# Fitting an antibody to an arginine-rich face of a phosphohydrolase

An arginine poses a double problem for a binding partner: its charged tip needs polar company, while its hydrocarbon stem can rest against nonpolar groups. This site, on a metal-dependent phosphohydrolase from Actinomycetes, mixed several arginines with small hydrophobic patches, spread over helices and a C-terminal loop. The binder was an antibody Fv.

Target sequence: MTIPTPIRTDLTQRWNEPHRKHHNQRHLDEVLAALETLRGAGLEFAERPVVLAAWFHDAIYDPAGSDNEGDSAELARSLLAEDPDRDEVARLVEMTRDHRPADDDANGIALADADFSVLGADPARYDEYAAGVRAEYRHVPDLIFRSTRRGILAEFLTRDHLYASAQAQRLWEEQARANLRREVRSLVRPAG

Starting antibody: VH: QVQLQQWGAGLLKPSETLSLTCAVYGGSLDDYLWSWIRQPPGKGLEWIGEILGPIFTNYNPSLKSRVTISVDTSKNQFSLKLSSVTAADTAVYYCARAGSAGGTVYFGNWGQGTLVTVSS VL: DVVMTQSPLSLPVTPGEPASISCRSSQSLLDSRGNNELDWYLQKPGQSPQLLIYLASERASGVPDRFSGSGSGTDFTLKISRVEAEDVGVYYCMQTFDDPFTFGQGTKVEIK

Co-folded model of the target and the binder:
Amino acid sequence: MTIPTPIRTDLTQRWNEPHRKHHNQRHLDEVLAALETLRGAGLEFAERPVVLAAWFHDAIYDPAGSDNEGDSAELARSLLAEDPDRDEVARLVEMTRDHRPADDDANGIALADADFSVLGADPARYDEYAAGVRAEYRHVPDLIFRSTRRGILAEFLTRDHLYASAQAQRLWEEQARANLRREVRSLVRPAG
Amino acid sequence: QVQLQQWGAGLLKPSETLSLTCAVYGGSLDDYLWSWIRQPPGKGLEWIGEILGPIFTNYNPSLKSRVTISVDTSKNQFSLKLSSVTAADTAVYYCARAGSAGGTVYFGNWGQGTLVTVSS
Amino acid sequence: DVVMTQSPLSLPVTPGEPASISCRSSQSLLDSRGNNELDWYLQKPGQSPQLLIYLASERASGVPDRFSGSGSGTDFTLKISRVEAEDVGVYYCMQTFDDPFTFGQGTKVEIK
């Protein structure tokens, strides 16, 4: 799948911005690899709009910002102004705000599950991911970060499934839940 | 310094619900994991589950369908309910405070234990 | 479930002599940060369990230095350099690497 050279150049610079510790080129590469894994496991989706959406989905990333997903979708509309996939790419990028694609949204399911693939990584990679997130939010005081992060992870754990596709659930669900529980526990106080 | 005191009914009939409460003195429930652990008479220890705040709970899969752990922050207490008990649930039940350091969870403070007997 | 196997299950001791308890896990307890997620507890007669060692080798506050923990991966040891009468009771290892947390079956230490 070929991305137009001017767009690839622009997005490559953004994904390599110095403040990015998790939401960087490695994350993009992992999402793209996860899409290939899901296709190989039998998940059907439209390759071009989903791969473009992966390139755009965190193209604007400011940890202090309020709508990175909306800003990234607007960038996609601008750079893909005359592309037949423009509106689908922008829609998919906005969907990453909550990772809750509709049951019949094949493209949304593929992107959402691939974006969450790092949650199901082996423990060493998950711990790097978690440290990267903390580093991107170092401007947030530790007590507030820990309380907020625990709440987000605990909410994920209340869901019946982290992943929408059967393929991703089979591949990643068990390990992802173990990783989330381990991080939640690491965010409590040491007992005396 | 932190002390845990537990209570609840000690004698149950089969099919009843076990209900125990653990009160925390000298510290807050906030930011710690709180657990229940049981010990059948003359046998070893079994972890039942844990709670952090009102929504993070994690239960031993062998008991998951029958266990509820909850907190009451206004009373600084947490509780255990175990439904549909049988004689196999006869044990001393302990509440405990867990902390975490370097990736391990450890139980540094324990309640005094409550013997719960389920009649046959 | 991770199976924790202790040996011996019964350990008669003479006060003043050293004692050693083994704990073996069915899988490695070494996490991605290099820590072994294993605790040791002592349950004295008629009492609740009390923490002795966490992270395989770290002594809990107030625990005498005659207690030491060692080992890595799947094989762990608790040593008492000179047993005292107050050390009688049942010793348990516990892993926190994987859910559910599981204990060894216990080692009963008693005076000969």
């Amino acid at each position: 799948m070929t991305i137009p050279t001017p767009i690839r150049t622009d997005l490559t610079q953004r994904w390599n911005e110095p403040h990015r510790k998790h939401h960087n080129q490695r994350h993009l590469d992992e999402v793209l690899a996860a899409l290939e894994t899901l296709r190989g496991a039998g998940l059907e989706f439209a390759e071009r709009p989903v791969v473009l959406a992966a390139w755009f989905h965190d193209a604007i990333y400011d940890p202090a910002g309020s709508d990175n997903e909306g800003d990234s979708a607007e960038l996609a509309r601008s750079l893909l102004a005359e592309d037949p996939d423009r509106d689908e790419v922008a829609r998919l990028v906005e969907m990453t705000r909550d990772h809750r694609p509709a049951d019949d949204d094949a493209n949304g399911i593929a992107l959402a599950d691939a974006d969450f693939s790092v949650l199901g990584a082996d423990p060493a990679r998950y711990d790097e991911y978690a440290a990267g997130v903390r580093a991107e939010y170092r401007h947030v005081p530790d007590l507030i970060f820990r309380s907020t992060r625990r709440g987000i992870l605990a909410e994920f754990l209340t869901r019946d499934h982290l992943y929408a596709s059967a393929q991703a659930q089979r591949l990643w669900e068990e390990q992802a839940r173990a990783n989330l529980r381990r991080e939640v526990r690491s965010l409590v106080r040491p007992a005396g | 310094q932190v002390q845990l005191q537990q209570w609840g009914a000690g004698l149950l009939k089969p099919s009843e619900t076990l209900s125990l409460t653990c009160a925390v003195y000298g510290g807050s429930l906030d930011d710690y994991l709180w657990s229940w652990i049981r010990q059948p008479p003359g046998k070893g220890l079994e972890w039942i589950g844990e709670i952090l705040g009102p929504i993070f709970t994690n239960y031993n899969p062998s008991l998951k369908s029958r266990v509820t752990i909850s907190v009451d922050t206004s009373k600084n207490q947490f509780s255990l309910k175990l439904s549909s008990v049988t004689a196999a649930d006869t044990a001393v039940y302990y509440c405990a405070r867990a902390g975490s350091a370097g990736g391990t969870v450890y139980f540094g403070n324990w309640g005094q234990g409550t013997l719960v007997t389920v009649s046959s | 479930d991770v199976v924790m196997t202790q040996s011996p299950l019964s350990l008669p001791v003479t006060p003043g002599e050293p004692a050693s308890i083994s704990c073996r896990s069915s899988q490695s307890l070494l996490d991605s940060r290099g820590n072994n997620e294993l605790d040791w507890y002592l349950q004295k007669p008629g009492q609740s369990p009390q923490l002795l060692i966490y992270l395989a080798s770290e002594r809990a506050s107030g625990v005498p230095d005659r207690f030491s923990g060692s080992g890595s991966g799947t094989d762990f040891t608790l040593k008492i350099s000179r047993v005292e009468a107050e050390d009688v009771g049942v010793y348990y290892c516990m892993q926190t690497f994987d859910d559910p947390f599981t204990f060894g079956q216990g080692t009963k230490v008693e005076i000969k």

All structures and binding effects described here were computed, and none was measured in a laboratory. Numbering runs sequentially along each chain. Antibody residues are labelled heavy-chain or light-chain, and unlabelled residues belong to the target.

In the starting model, heavy-chain E50 and light-chain D99 formed salt bridges with R185, the latter also reaching R181, and heavy-chain D31 paired with R150. Heavy-chain F56 lay against L157, R181 and V184. This design served as the first lead.

## Heavy-chain G53D and light-chain D99E

The predicted verdict on this mutant was improved binding, and it became the current lead. In CDR-L3, the longer light-chain glutamate kept the aspartate's salt bridges to R181 and R185. Heavy-chain position 53, in CDR-H2, made no steady contact before or after, although nearby heavy-chain I55 gained contact with L157. Added negative charge plausibly suited this basic surface, but neither swap was tested alone.

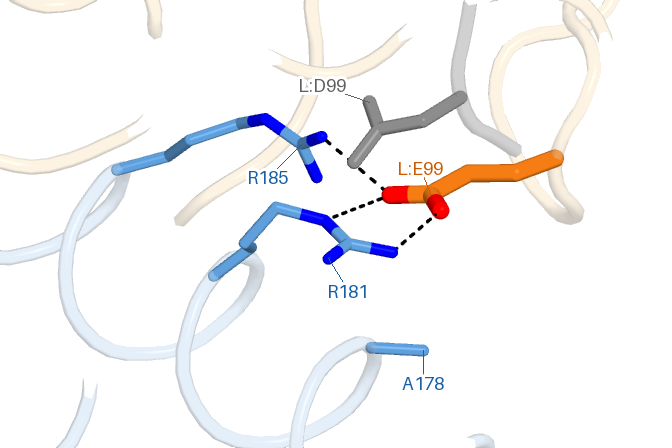
Light-chain D99E near target A178, R181 and R185, with the old side chain gray, the new one orange and the target's residues blue. Dashes in these pictures mark polar contacts in a single prediction; the text counts only contacts that most of the models share.

## Heavy-chain Y32S and L33I, light-chain S32F

Set against the current lead, this mutant was predicted to bind less well. In CDR-H1, serine gave up the heavy-chain tyrosine's contact with A191, while isoleucine kept the leucine's contact with R185 and added V188. In CDR-L1, light-chain S32 had hydrogen-bonded to D127. Phenylalanine still touched that carboxylate but had no hydroxyl to offer it, a likely cost.

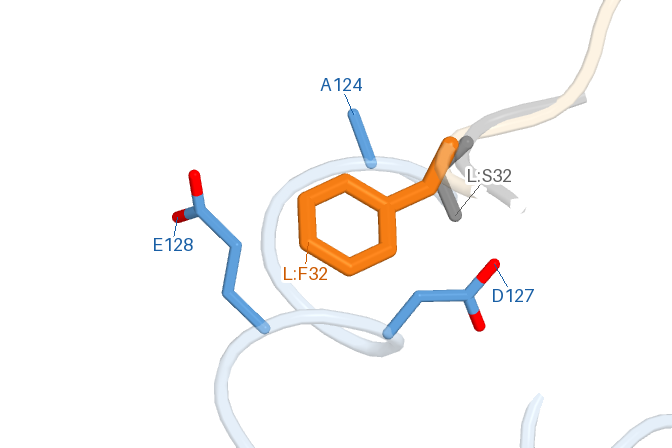
Light-chain S32F near target A124, D127 and E128.

## Heavy-chain L33G and Y106F

This pair was a heavy loser for predicted binding. Glycine removed the side chain that had rested on R185 and only grazed V188. In CDR-H3, phenylalanine touched A191 but lacked the tyrosine's hydrogen bond to its backbone. Heavy-chain L52 and I55 also lost contact with V188 and L157, respectively, suggesting a wider loosening.

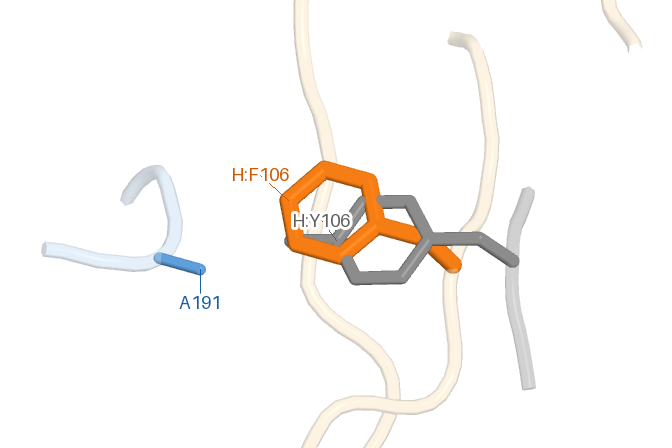
Heavy-chain Y106F near target A191.

## Heavy-chain I55F and light-chain R33N

These swaps amounted to a predicted loss for binding. Heavy-chain I55 had fitted against A154, L157 and V184, whereas the larger ring merely brushed T158. Light-chain R33N relieved a like-charge approach to R182 but sacrificed a salt bridge to D127. Either lost interaction could have contributed.

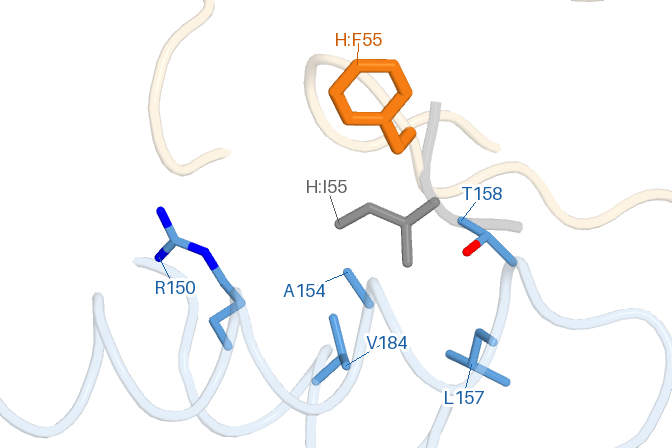
Heavy-chain I55F near target R150, A154, L157, T158 and V184.

## Heavy-chain D31G, S100E and V105I

The computed effect on binding was favorable, and all three swaps entered the current lead. Heavy-chain G31 surrendered the R150 salt bridge but made a backbone hydrogen bond with R189, as did heavy-chain D30. In CDR-H3, heavy-chain S100 had bonded to the R185 backbone; glutamate instead lay along S186 and V188 and paired backbone to backbone with R189 and A191. Heavy-chain I105 settled against R185, which the smaller valine had scarcely reached.

Heavy-chain Y32 also traded its A191 contact for a bond to the P190 backbone. A closer hold on the target's terminal loop may have outweighed the lost ion pair.

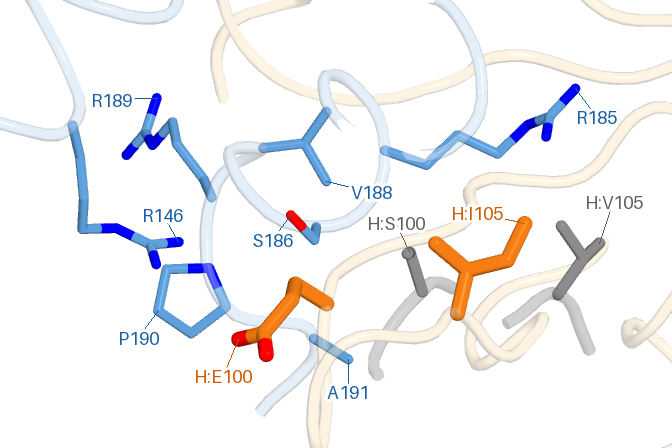
Heavy-chain S100E and V105I near target R146, R185, S186 and the loop from V188 to A191.

## Heavy-chain D30T and G31S, light-chain F101L

This complex was predicted to bind far less tightly than the current lead. Heavy-chain D30 and G31 had held R189 through backbone hydrogen bonds, and light-chain F101 had rested against R185. The mutant could not be placed reliably on the target, so its contacts offered no explanation.

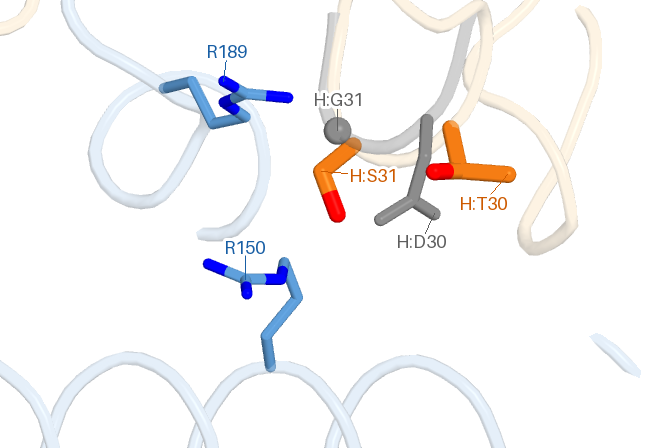
Heavy-chain G31S and D30T, overlaid on the earlier design's pose, near target R150 and R189.

## Heavy-chain Y32R, F56Y and Y106D

The predicted verdict was sharply reduced binding. Arginine brought positive charge to an already basic region and lost heavy-chain Y32's hold on R189 and the P190 backbone. Heavy-chain Y56 gained a hydrogen bond to R185 but left V184, and heavy-chain D106 lost the tyrosine's contact with A191. The CDR-H1 backbone bonds to R189 disappeared too. The new hydrogen bond apparently could not compensate.

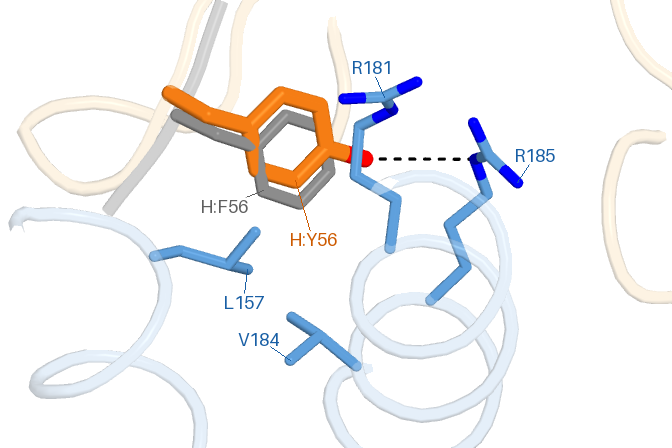
Heavy-chain F56Y near target L157, R181, V184 and R185.

## Heavy-chain Y32K, F56I and G99I

Beside the current lead, this mutant's modelled binding was far inferior. Lysine, like arginine before it, only skimmed P190, and the CDR-H1 bonds to R189 again vanished. Heavy-chain I56 touched A154 and L157 but did not span R181 and V184 as the ring had. In CDR-H3, isoleucine lost even the glycine's faint contact with the terminal loop.

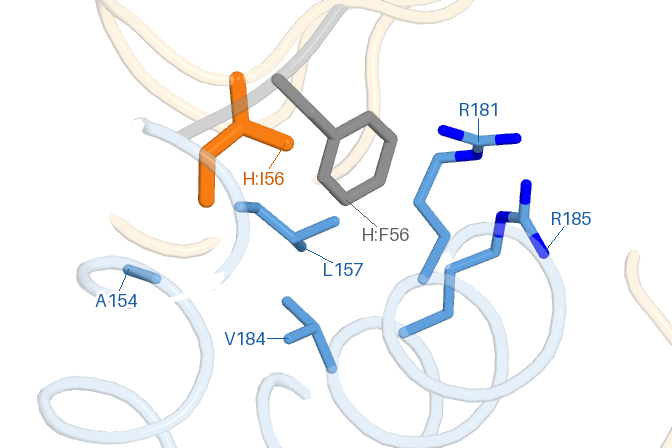
Heavy-chain F56I near target A154, L157, R181, V184 and R185.

## Heavy-chain Y32F, N58H and G103P

The calculations made this mutant a heavy loser for binding. The swaps removed the hydroxyl of heavy-chain Y32, replaced the asparagine beside R181, and put a rigid proline near S186. No trustworthy arrangement of the complex emerged, leaving the cause unresolved.

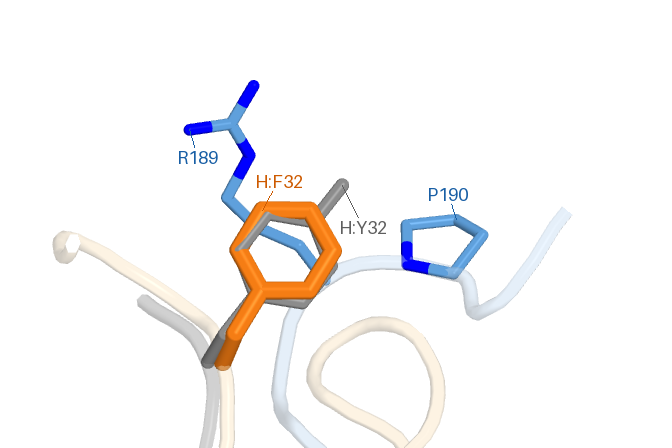
Heavy-chain Y32F, overlaid on the earlier design's pose, near target R189 and P190.

## Heavy-chain S28N and D30E

For predicted binding, this pair was essentially a non-event, and the current lead stood. Heavy-chain S28 had hardly touched R189, and asparagine made no steady contact. Heavy-chain E30 preserved the backbone hydrogen bond to R189, as might be expected of a conservative side-chain swap.

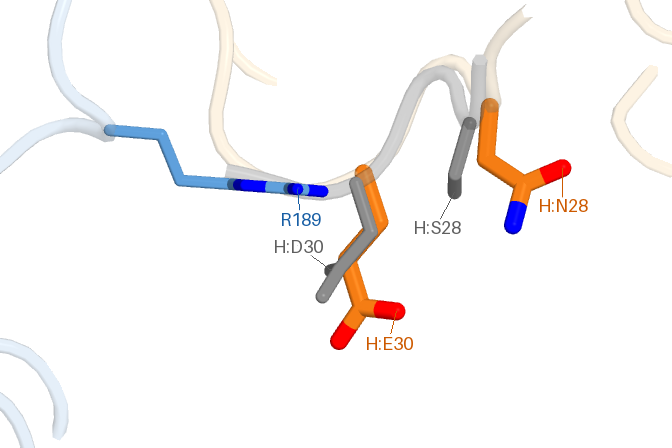
Heavy-chain D30E and S28N near target R189.

## Heavy-chain Y32L, E100L and Y106F

The computed effect on binding was strongly unfavorable. Heavy-chain L32 touched R189 and A191 but lost the bond to P190. Heavy-chain L100 kept S186 but lost V188 and the backbone pairing with R189 and A191, while heavy-chain F106 drifted from A191. Despite some new contacts elsewhere, these more hydrophobic residues seemed to hold the loop less well.

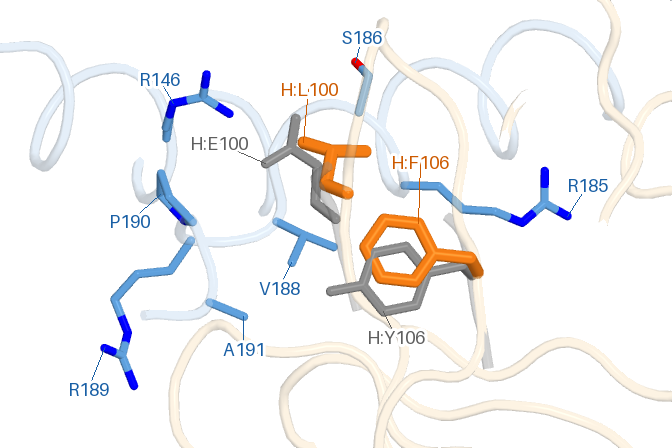
Heavy-chain E100L and Y106F near target R146, R185, S186 and the loop from V188 to A191.

## Heavy-chain L52V, I55R and G99V

This complex was predicted to bind more tightly than the current lead, and replaced it. Heavy-chain V99 nestled against P190 and A191, which glycine had only grazed. Since isoleucine had made no steady contact here, fit or the accompanying swaps probably mattered more than bulk alone. Heavy-chain V52 met R150 where leucine had met V188, and heavy-chain R55 gave up close contact with A154 and L157.

Hydrogen bonds to the P190 and A191 backbone were lost, while heavy-chain E50 and light-chain E99 drew closer to R185 and R181, respectively. No single swap could be credited.

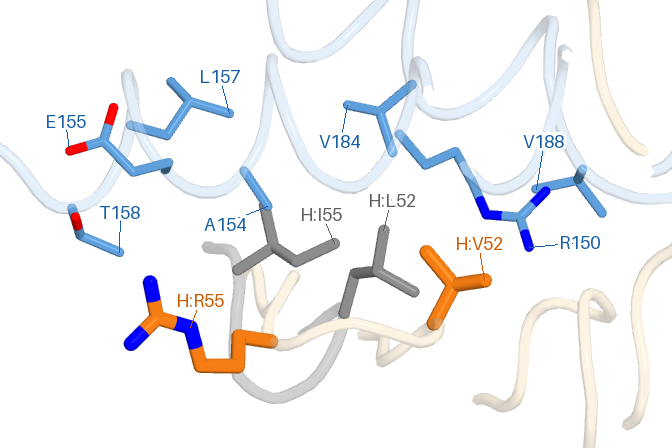
Heavy-chain I55R and L52V near target R150, A154, E155, L157, T158, V184 and V188.

## Heavy-chain P54Q, F56D and N58W

The predicted verdict was greatly reduced binding. Heavy-chain P54 had made no steady contact, but F56D put a charge where a ring had covered L157 and V184, and N58W added bulk beside R181. Both were plausible liabilities, though the mutant yielded no dependable model in which to check them.

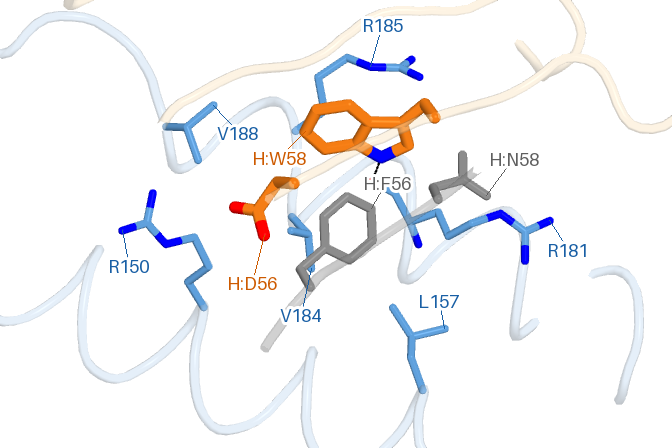
Heavy-chain N58W and F56D near target R150, L157, R181, V184, R185 and V188.

## Heavy-chain N58D, E100L and G103L

Compared with the current lead, this mutant's predicted binding was inferior. Heavy-chain D58 stayed against R181 and added a salt bridge to R185, while heavy-chain L103, like glycine, only brushed S186. Heavy-chain L100 kept the contacts with S186, V188 and R189 but forfeited a salt bridge that the glutamate now made with R146. That ion pair may have mattered more than another acid at R185, which already had acidic partners.

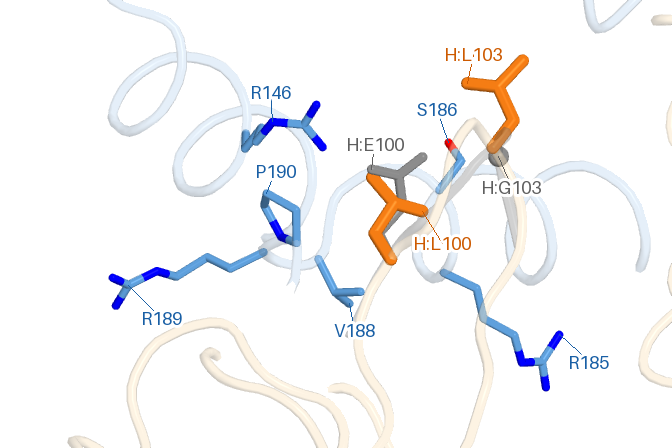
Heavy-chain E100L and G103L near target R146, R185, S186, V188, R189 and P190.

## The final design and what the site favored

The best design carried heavy-chain D31G, L52V, G53D, I55R, G99V, S100E and V105I, with light-chain D99E. Its interface was modelled with confidence, and it was predicted to bind far better than the start.

Final antibody: VH: QVQLQQWGAGLLKPSETLSLTCAVYGGSLDGYLWSWIRQPPGKGLEWIGEIVDPRFTNYNPSLKSRVTISVDTSKNQFSLKLSSVTAADTAVYYCARAVEAGGTIYFGNWGQGTLVTVSS VL: DVVMTQSPLSLPVTPGEPASISCRSSQSLLDSRGNNELDWYLQKPGQSPQLLIYLASERASGVPDRFSGSGSGTDFTLKISRVEAEDVGVYYCMQTFDEPFTFGQGTKVEIK

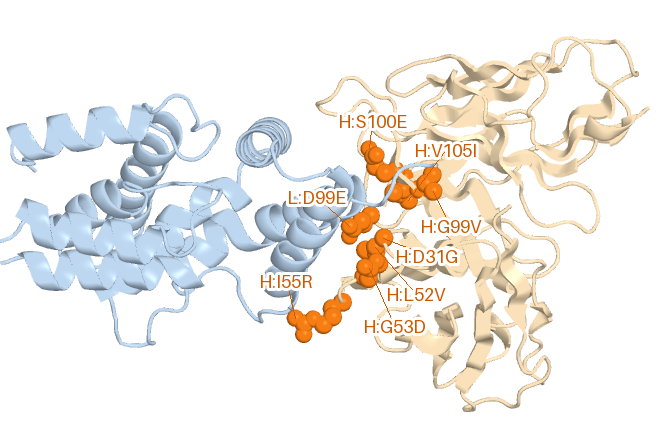
The whole final complex, with the target pale blue, the binder pale orange and side chains that differ from the start shown as orange spheres.

The predictions favored acids placed at the arginine tips: heavy-chain E100 at R146, heavy-chain D53 at R150 (a bridge absent when that swap was first made), heavy-chain E50 at R185, and light-chain E99 at R181 and R185. They favored nonpolar cover alongside, with heavy-chain F56 across L157, R181 and V184, heavy-chain L33 and I105 at V188, and heavy-chain I105 and light-chain F101 at R185. The terminal loop was held by backbone bonds from heavy-chain positions 30, 31 and 100 to R189, flanked by heavy-chain Y32 and V99. Light-chain S32 supplied a small hydrogen-bond donor for D127.

Every mutant that replaced heavy-chain Y32, F56, E100 or Y106 had poorer predicted binding, although each also carried other swaps. With that caveat, the predictions favored keeping those residues, and avoiding positive charge at heavy-chain position 32 or nonpolar replacements for groups that made hydrogen bonds and salt bridges.